# Side-chain changes in a minibinder against AmmeMemoRadiSam system protein A

The starting design was a 67-residue minibinder that laid its first helix and third strand against AmmeMemoRadiSam system protein A from Hahella. All structures and effects on binding described here were computed, and it would take experiments to confirm them.

Target sequence: MSCINLSDEEKKRLYEVASLAIEQGLVSGERRIIDLSGFSDTLCQAAATFVTVLKQGELRGCIGVLGAIRPLVQDVSHNAFSAAFEDPRFAPLKRDEWRLCALHISVLTQPRLLPVTSEQDLAGKLKVGEDGLILSWHGHRATFLPSVWEQLPKPEDFIGQLKRKAGLDRKFWDKDIKAEIYQATYI

Starting binder sequence: MKLSREELEEMAIALAIEYQDEFEELESDEDGWSRMELAVWEGEDKYVFTVYYRKKTKELMFDIEDI

Structure prediction before any mutation:
Amino acid sequence: MSCINLSDEEKKRLYEVASLAIEQGLVSGERRIIDLSGFSDTLCQAAATFVTVLKQGELRGCIGVLGAIRPLVQDVSHNAFSAAFEDPRFAPLKRDEWRLCALHISVLTQPRLLPVTSEQDLAGKLKVGEDGLILSWHGHRATFLPSVWEQLPKPEDFIGQLKRKAGLDRKFWDKDIKAEIYQATYI
Amino acid sequence: MKLSREELEEMAIALAIEYQDEFEELESDEDGWSRMELAVWEGEDKYVFTVYYRKKTKELMFDIEDI
Repeated sequence: MSCINLSDEEKKRLYEVASLAIEQGLVSGERRIIDLSGFSDTLCQAAATFVTVLKQGELRGCIGVLGAIRPLVQDVSHNAFSAAFEDPRFAPLKRDEWRLCALHISVLTQPRLLPVTSEQDLAGKLKVGEDGLILSWHGHRATFLPSVWEQLPKPEDFIGQLKRKAGLDRKFWDKDIKAEIYQATYI
Repeated sequence: MKLSREELEEMAIALAIEYQDEFEELESDEDGWSRMELAVWEGEDKYVFTVYYRKKTKELMFDIEDI
């Protein structure tokens, strides 16, 4: 199961990991080595993360990784450091700036293929409010993150509008359409 | 009609997912970064997303211009 369900405690722990990565960078200039033995199984699952540093509400750095290439806690630590010190749009973050900063963290699961035989089958398998969906067909590709369910709560509308975003007719369906699902959590 | 900061970040992530294969084929600069500019219209508001990608580390970053 590629689903990652983060408890409030685990969300708080990830925020602390991101903050510590930045604080240690301010002290030493070096990345932390994260020992997985101190973290829950969920925090050790591979995930893709984005870390945004906001200074007084304005972008100060943002680095993410799309692939689930590292354990979640390690990916957050890596991206937090990169956002603070290695975003080429900005000088490395300084201590007096950090006092004015907040972090936003997005956690995405690795997309997994959802085998479907028809659009009706896809609609029946989607979890409204939970699934992000990627549709692809011969160079046409689009995704809706889970938040889009708030605007398009009916699966038929969600799928139809996603096809339009991909440059396909709302009524189009072909056996070669690939559907992938993922989850996204915002911290 | 202006999108919130959070909505813009989600839009940037969606664009990165949508164009992931194209990023892998772009040429990198001397520091390993490639980039793609993508314009999205939301009603009358135009948002230009510059998405930067580094193949070696798989890192992404976004710059968003409200026009």

Along the binder's helix, Ile13 and Ile17 met a largely hydrophobic surface that included the target's Phe50, Leu66, Leu108 and Ile134, while the binder's Glu10 and Glu18 made polar contacts on either side. On the strand, Leu60 paired its backbone with target Gly64, and the adjacent Met61 and Phe62 extended the interface toward target Pro88 and Arg89. Each change was made on the best design so far, called the reference, and compared with it.

## 1. Gln20His

Gln20His, in the first helix, scored below the starting design and was dropped. Both glutamine and histidine rested against target Leu66, so the contacts offered no clear explanation.

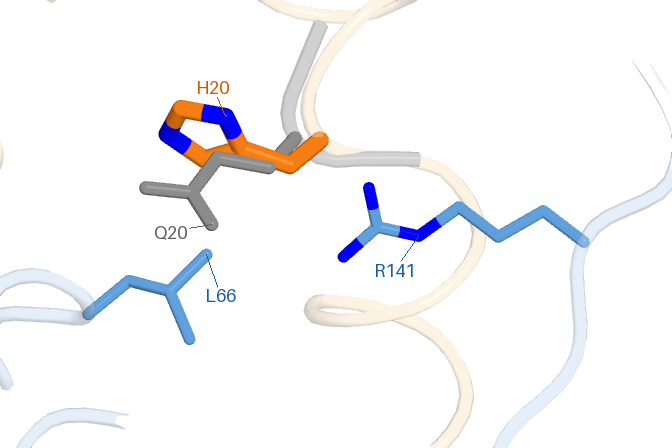
Gln20His beside target Leu66 and Arg141, with the old side chain in gray, the new one in orange and target residues in blue. Here and below, any dashes link polar atoms that lie close in one sampled model; the description keeps to bonds found in a majority of the models.

## 2. Glu18Tyr

With Glu18Tyr, the design scored far below the reference. This helix glutamate had lain against target Ala142 and Thr143, hydrogen-bonded to the Thr143 backbone and formed a salt bridge with target Lys165. The variant could not be placed reliably on the target, plausibly because a bulky, neutral ring cannot reproduce the interactions of a carboxylate.

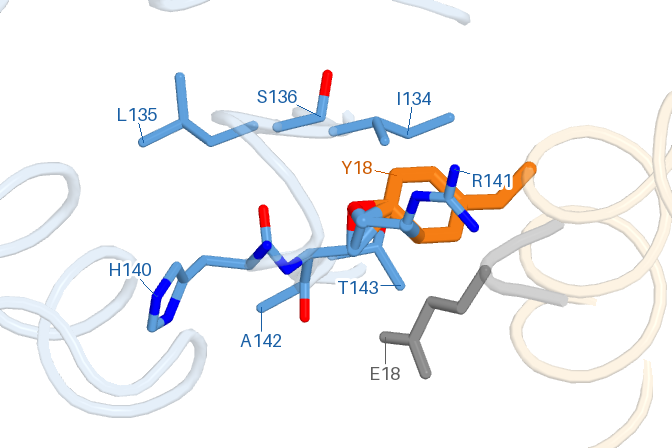
Glu18Tyr among target residues including His140, Arg141, Ala142 and Thr143.

## 3. Ala16Ile

Ala16Ile scored about level with the reference and was not kept. Alanine had only grazed target Leu66 from the helix, whereas isoleucine packed against both that leucine and target Phe50. The extra hydrophobic contact brought no predicted benefit.

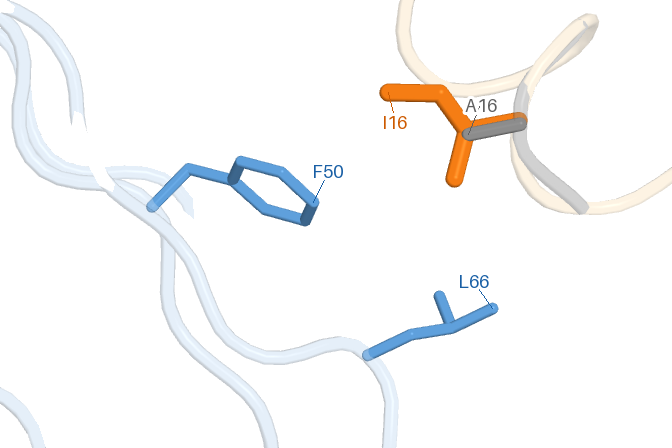
Ala16Ile with target Phe50 and Leu66.

## 4. Glu18Arg

Glu18Arg scored far below the reference. No trustworthy bound arrangement emerged, so the new contacts were unknown. Arginine would bring a positive charge toward target Lys165 and could not accept a hydrogen bond from the target's Thr143 backbone, probably forfeiting both polar links that glutamate had made.

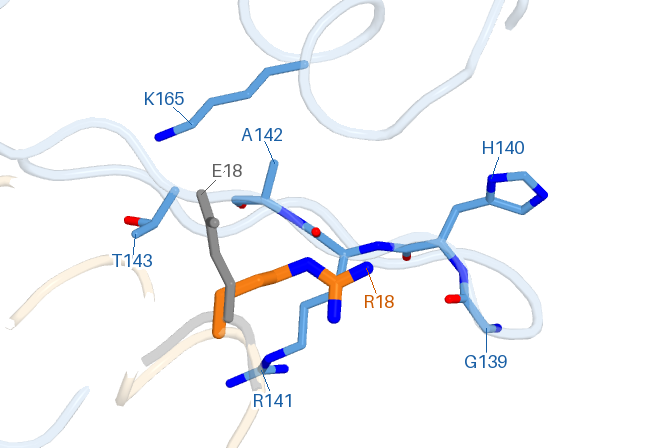
Glu18Arg, overlaid on the earlier design's pose, near target Arg141, Ala142, Thr143 and Lys165.

## 5. Ile17Val

Shortening a helix side chain through Ile17Val gave a design that scored below the reference. Valine retained the contacts with target Ile134 and Thr143 and the backbone hydrogen bond to target Arg141, but no longer reached target Leu66 or Tyr182. The binder's Ala14 picked up a contact with target Leu145, apparently too little to make up for the missing carbon.

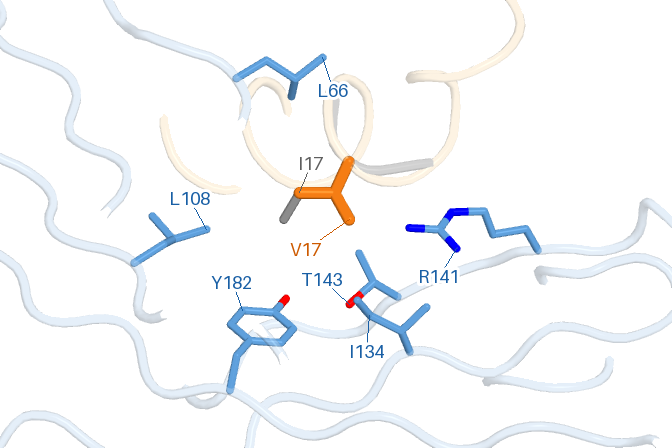
Ile17Val surrounded by target Leu66, Leu108, Ile134, Arg141, Thr143 and Tyr182.

## 6. Ile13Asn

Ile13Asn, one helical turn earlier, scored below the reference. Asparagine stayed against target Phe50 and Leu108 and added hydrogen bonds to target Ser106 and Tyr186, while the binder's Phe62 lost touch with target Cys62. Burying an amide means stripping away its water, and the new bonds probably did not repay that cost on so greasy a surface.

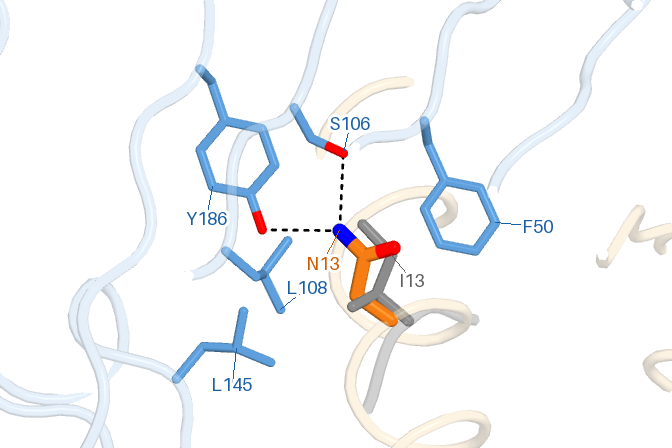
Ile13Asn with target Phe50, Ser106, Leu108, Leu145 and Tyr186.

## 7. Glu10Phe

The Glu10Phe variant scored below the reference. From the helix, glutamate had leaned on target Leu145 and hydrogen-bonded to target Ser147. Phenylalanine kept the leucine contact and spread onto target Ser106, Ala184 and Tyr186, but gave up the hydrogen bond. That bond, or the negative charge, seemed to be worth more than the broader packing.

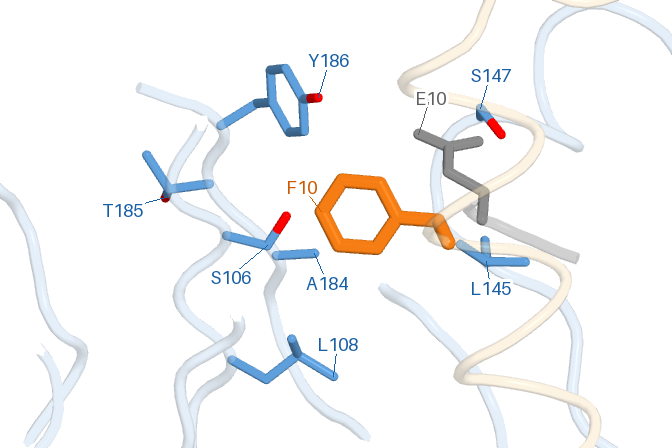
Glu10Phe near target Ser106, Leu145, Ser147, Ala184 and Tyr186.

## 8. Glu18Ala

Glu18Ala scored far below the reference, and the variant had no dependable position on the target. Alanine adds neither bulk nor positive charge, so crowding and repulsion could not account for all three results at this site. The simplest common explanation was the loss of glutamate's own interactions with target Thr143 and Lys165.

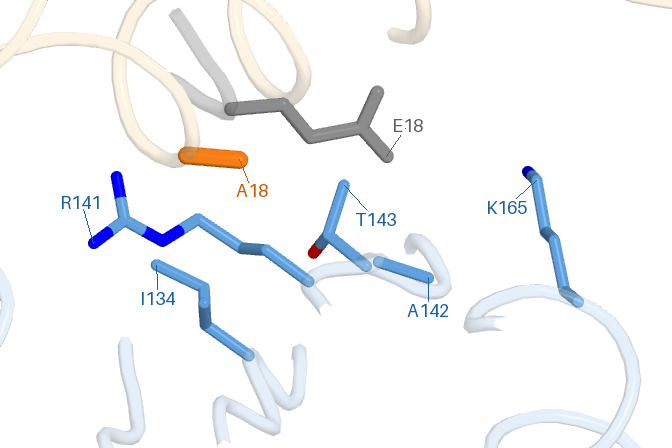
Glu18Ala with target Ile134, Arg141, Ala142, Thr143 and Lys165.

## 9. Glu9Asp

Glu9Asp scored much the same as the reference, so glutamate stayed. The original helix residue had only brushed target Thr52 and His104. The shorter aspartate hydrogen-bonded to that threonine, and the binder's Glu10 gained a bond to target Tyr186. Such bonds may do little more than replace those already made with water.

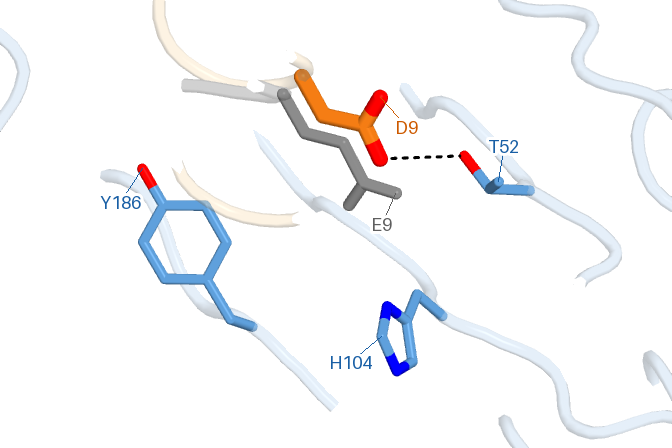
Glu9Asp beside target Thr52, His104 and Tyr186.

## 10. Glu6Arg

Glu6Arg scored above the starting design and became the new reference. Near the beginning of the helix, glutamate had made no lasting contact with the target. Arginine lay against target Tyr186, and the binder's Glu9 settled onto target His104. Arginine's long chain and flat guanidinium group suit an aromatic neighbour, which may explain the gain, although reversing a charge on this acidic helix could also have helped.

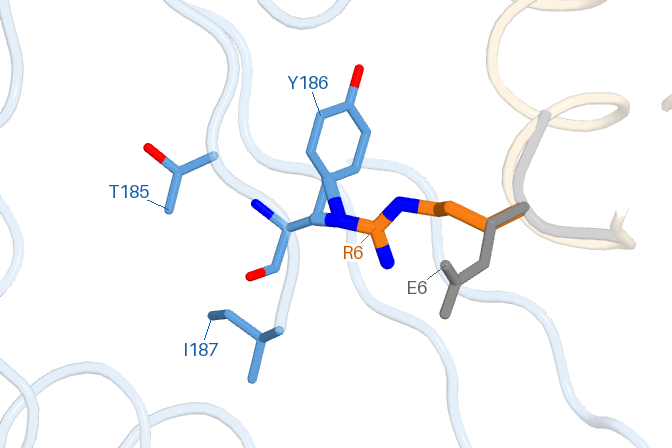
Glu6Arg alongside target Thr185, Tyr186 and Ile187.

## 11. Glu59Leu

Made on the design carrying Arg6, Glu59Leu scored on a par with the reference and was set aside. This third-strand glutamate had packed against target Ile63, whereas leucine only skimmed target Ile63, Gly64 and Val65. The binder's Glu10 also lost a contact with target Tyr186. Neither those contacts nor the charge at position 59 appeared to count for much.

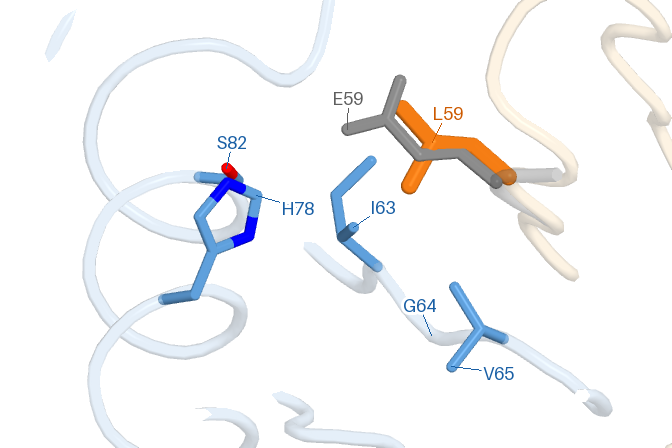
Glu59Leu with target Ile63, Gly64, Val65, His78 and Ser82.

## 12. Ala16Ile

Ala16Ile, now in the presence of Arg6, again scored about even with the reference and was not adopted. In place of alanine's glancing contact with target Leu66, isoleucine reached target Phe50, and the binder's Glu18 gained a backbone hydrogen bond to target Arg141. However, binder Ile17 came away from target Leu66 and binder Glu59 from target Ile63, suggesting a trade of contacts with no net gain.

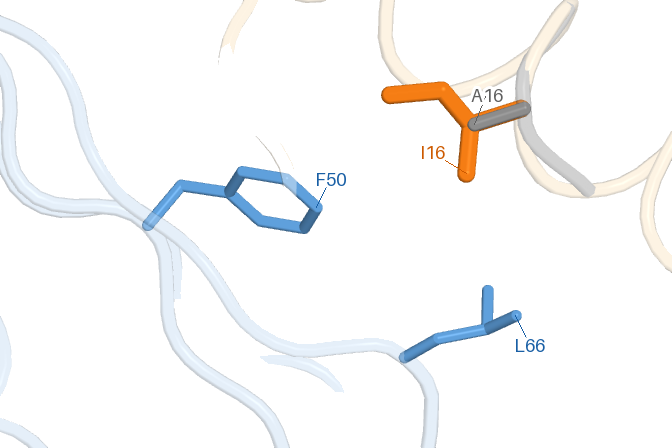
Ala16Ile next to target Phe50 and Leu66.

## 13. Ile17Ala

Ile17Ala scored far below the reference. Isoleucine had spanned target Leu66, Ile134, Thr143 and Tyr182, and with only a methyl group left, the binder's placement became uncertain. Together with the milder setback from valine, this suggested a pocket where the penalty grew as the side chain shrank.

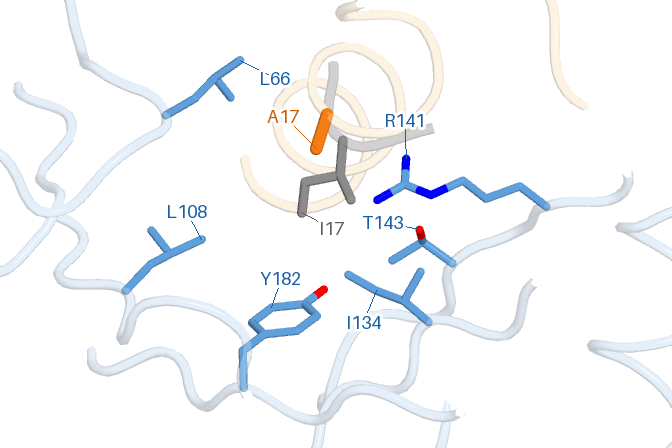
Ile17Ala amid target Leu66, Leu108, Ile134, Arg141, Thr143 and Tyr182.

## 14. Leu60Phe

On the third strand, Leu60Phe scored above the reference and was carried forward with Arg6. Like leucine, phenylalanine sat against target Phe50 and Leu66 and paired its backbone with target Gly64. Binder Glu10 lost its contact with target Tyr186, as did binder Met61 with target Ile63. No new partner accounted for the improvement, but the larger ring may have filled the same hydrophobic patch more completely.

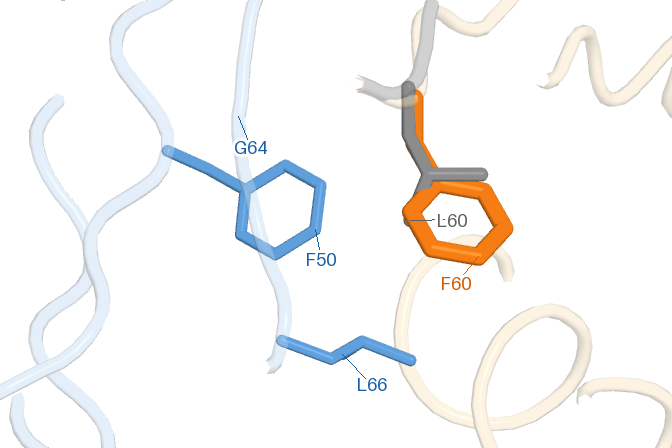
Leu60Phe with target Phe50, Gly64 and Leu66.

## 15. Glu59Pro

Glu59Pro scored below the updated reference and was discarded. Glutamate's packing against target Ile63 gave way to faint contacts with target Ile63, Gly64 and Val65, while binder Met61 regained its contact with that isoleucine. Leucine had made similarly faint contacts without penalty, which pointed to the backbone. Proline restricts the chain and lacks an amide hydrogen, so it may have disturbed the strand beside the binder's Phe60.

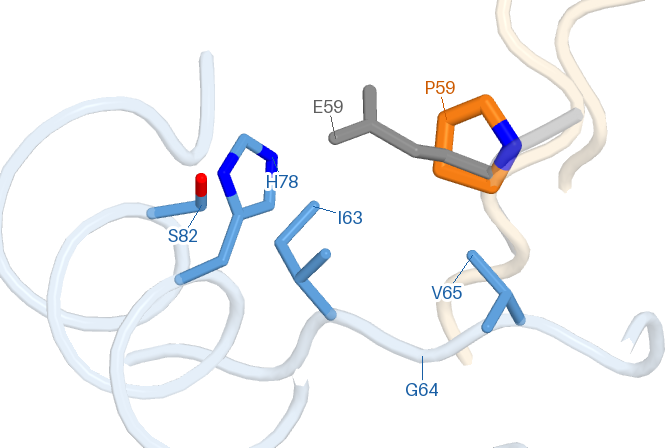
Glu59Pro near target Ile63, Gly64, Val65, His78 and Ser82.

## The resulting design

The best design carried Glu6Arg+Leu60Phe. It scored far above the start, and its interface was predicted with confidence.

Final binder sequence: MKLSRRELEEMAIALAIEYQDEFEELESDEDGWSRMELAVWEGEDKYVFTVYYRKKTKEFMFDIEDI

In this complex, the binder's Arg6 touched target His104 and Tyr186 and hydrogen-bonded to the backbone of target Ile187. Binder Arg5 had moved from target Leu59 to target Leu54 and His104, and Trp33, in a binder loop, rested on target Pro88.

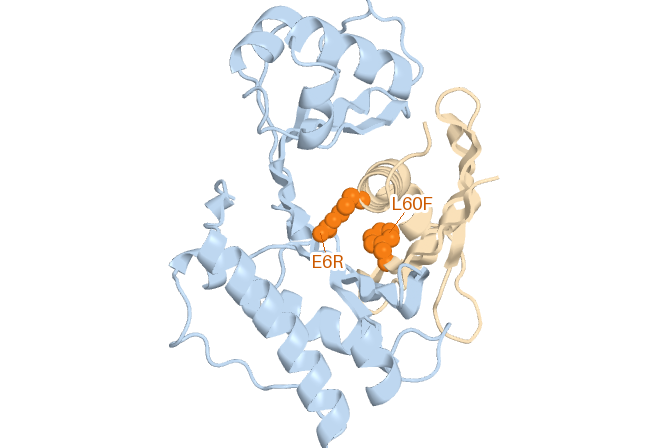
The whole final complex, with the target in pale blue, the binder in pale orange and the side chains changed by Glu6Arg+Leu60Phe as orange spheres.

## What this target wants from a binder

The predictions favored a helix anchored by two adjacent residues: glutamate at 18, facing target Lys165 and the Thr143 backbone, and isoleucine at 17, large enough to reach target Leu66 and Tyr182. They also preferred a hydrophobic side chain at 13 against target Phe50 and Leu108, glutamate at 10 to bond with target Ser147, and glutamine over histidine at 20. The predicted gains came from arginine at binder position 6, beside target Tyr186, and an aromatic ring at binder position 60, against target Phe50 and Leu66.

In the binder, the predictions argued against replacing Glu18, shrinking Ile17, making position 13 polar, trading Glu10 for a hydrophobic ring or putting proline at 59. Aspartate at 9, isoleucine at 16 and leucine at 59 were tolerated without benefit. Added contacts alone were a poor guide to predicted binding, which appeared to depend more on matching each side chain's size and polarity to the surface it faced.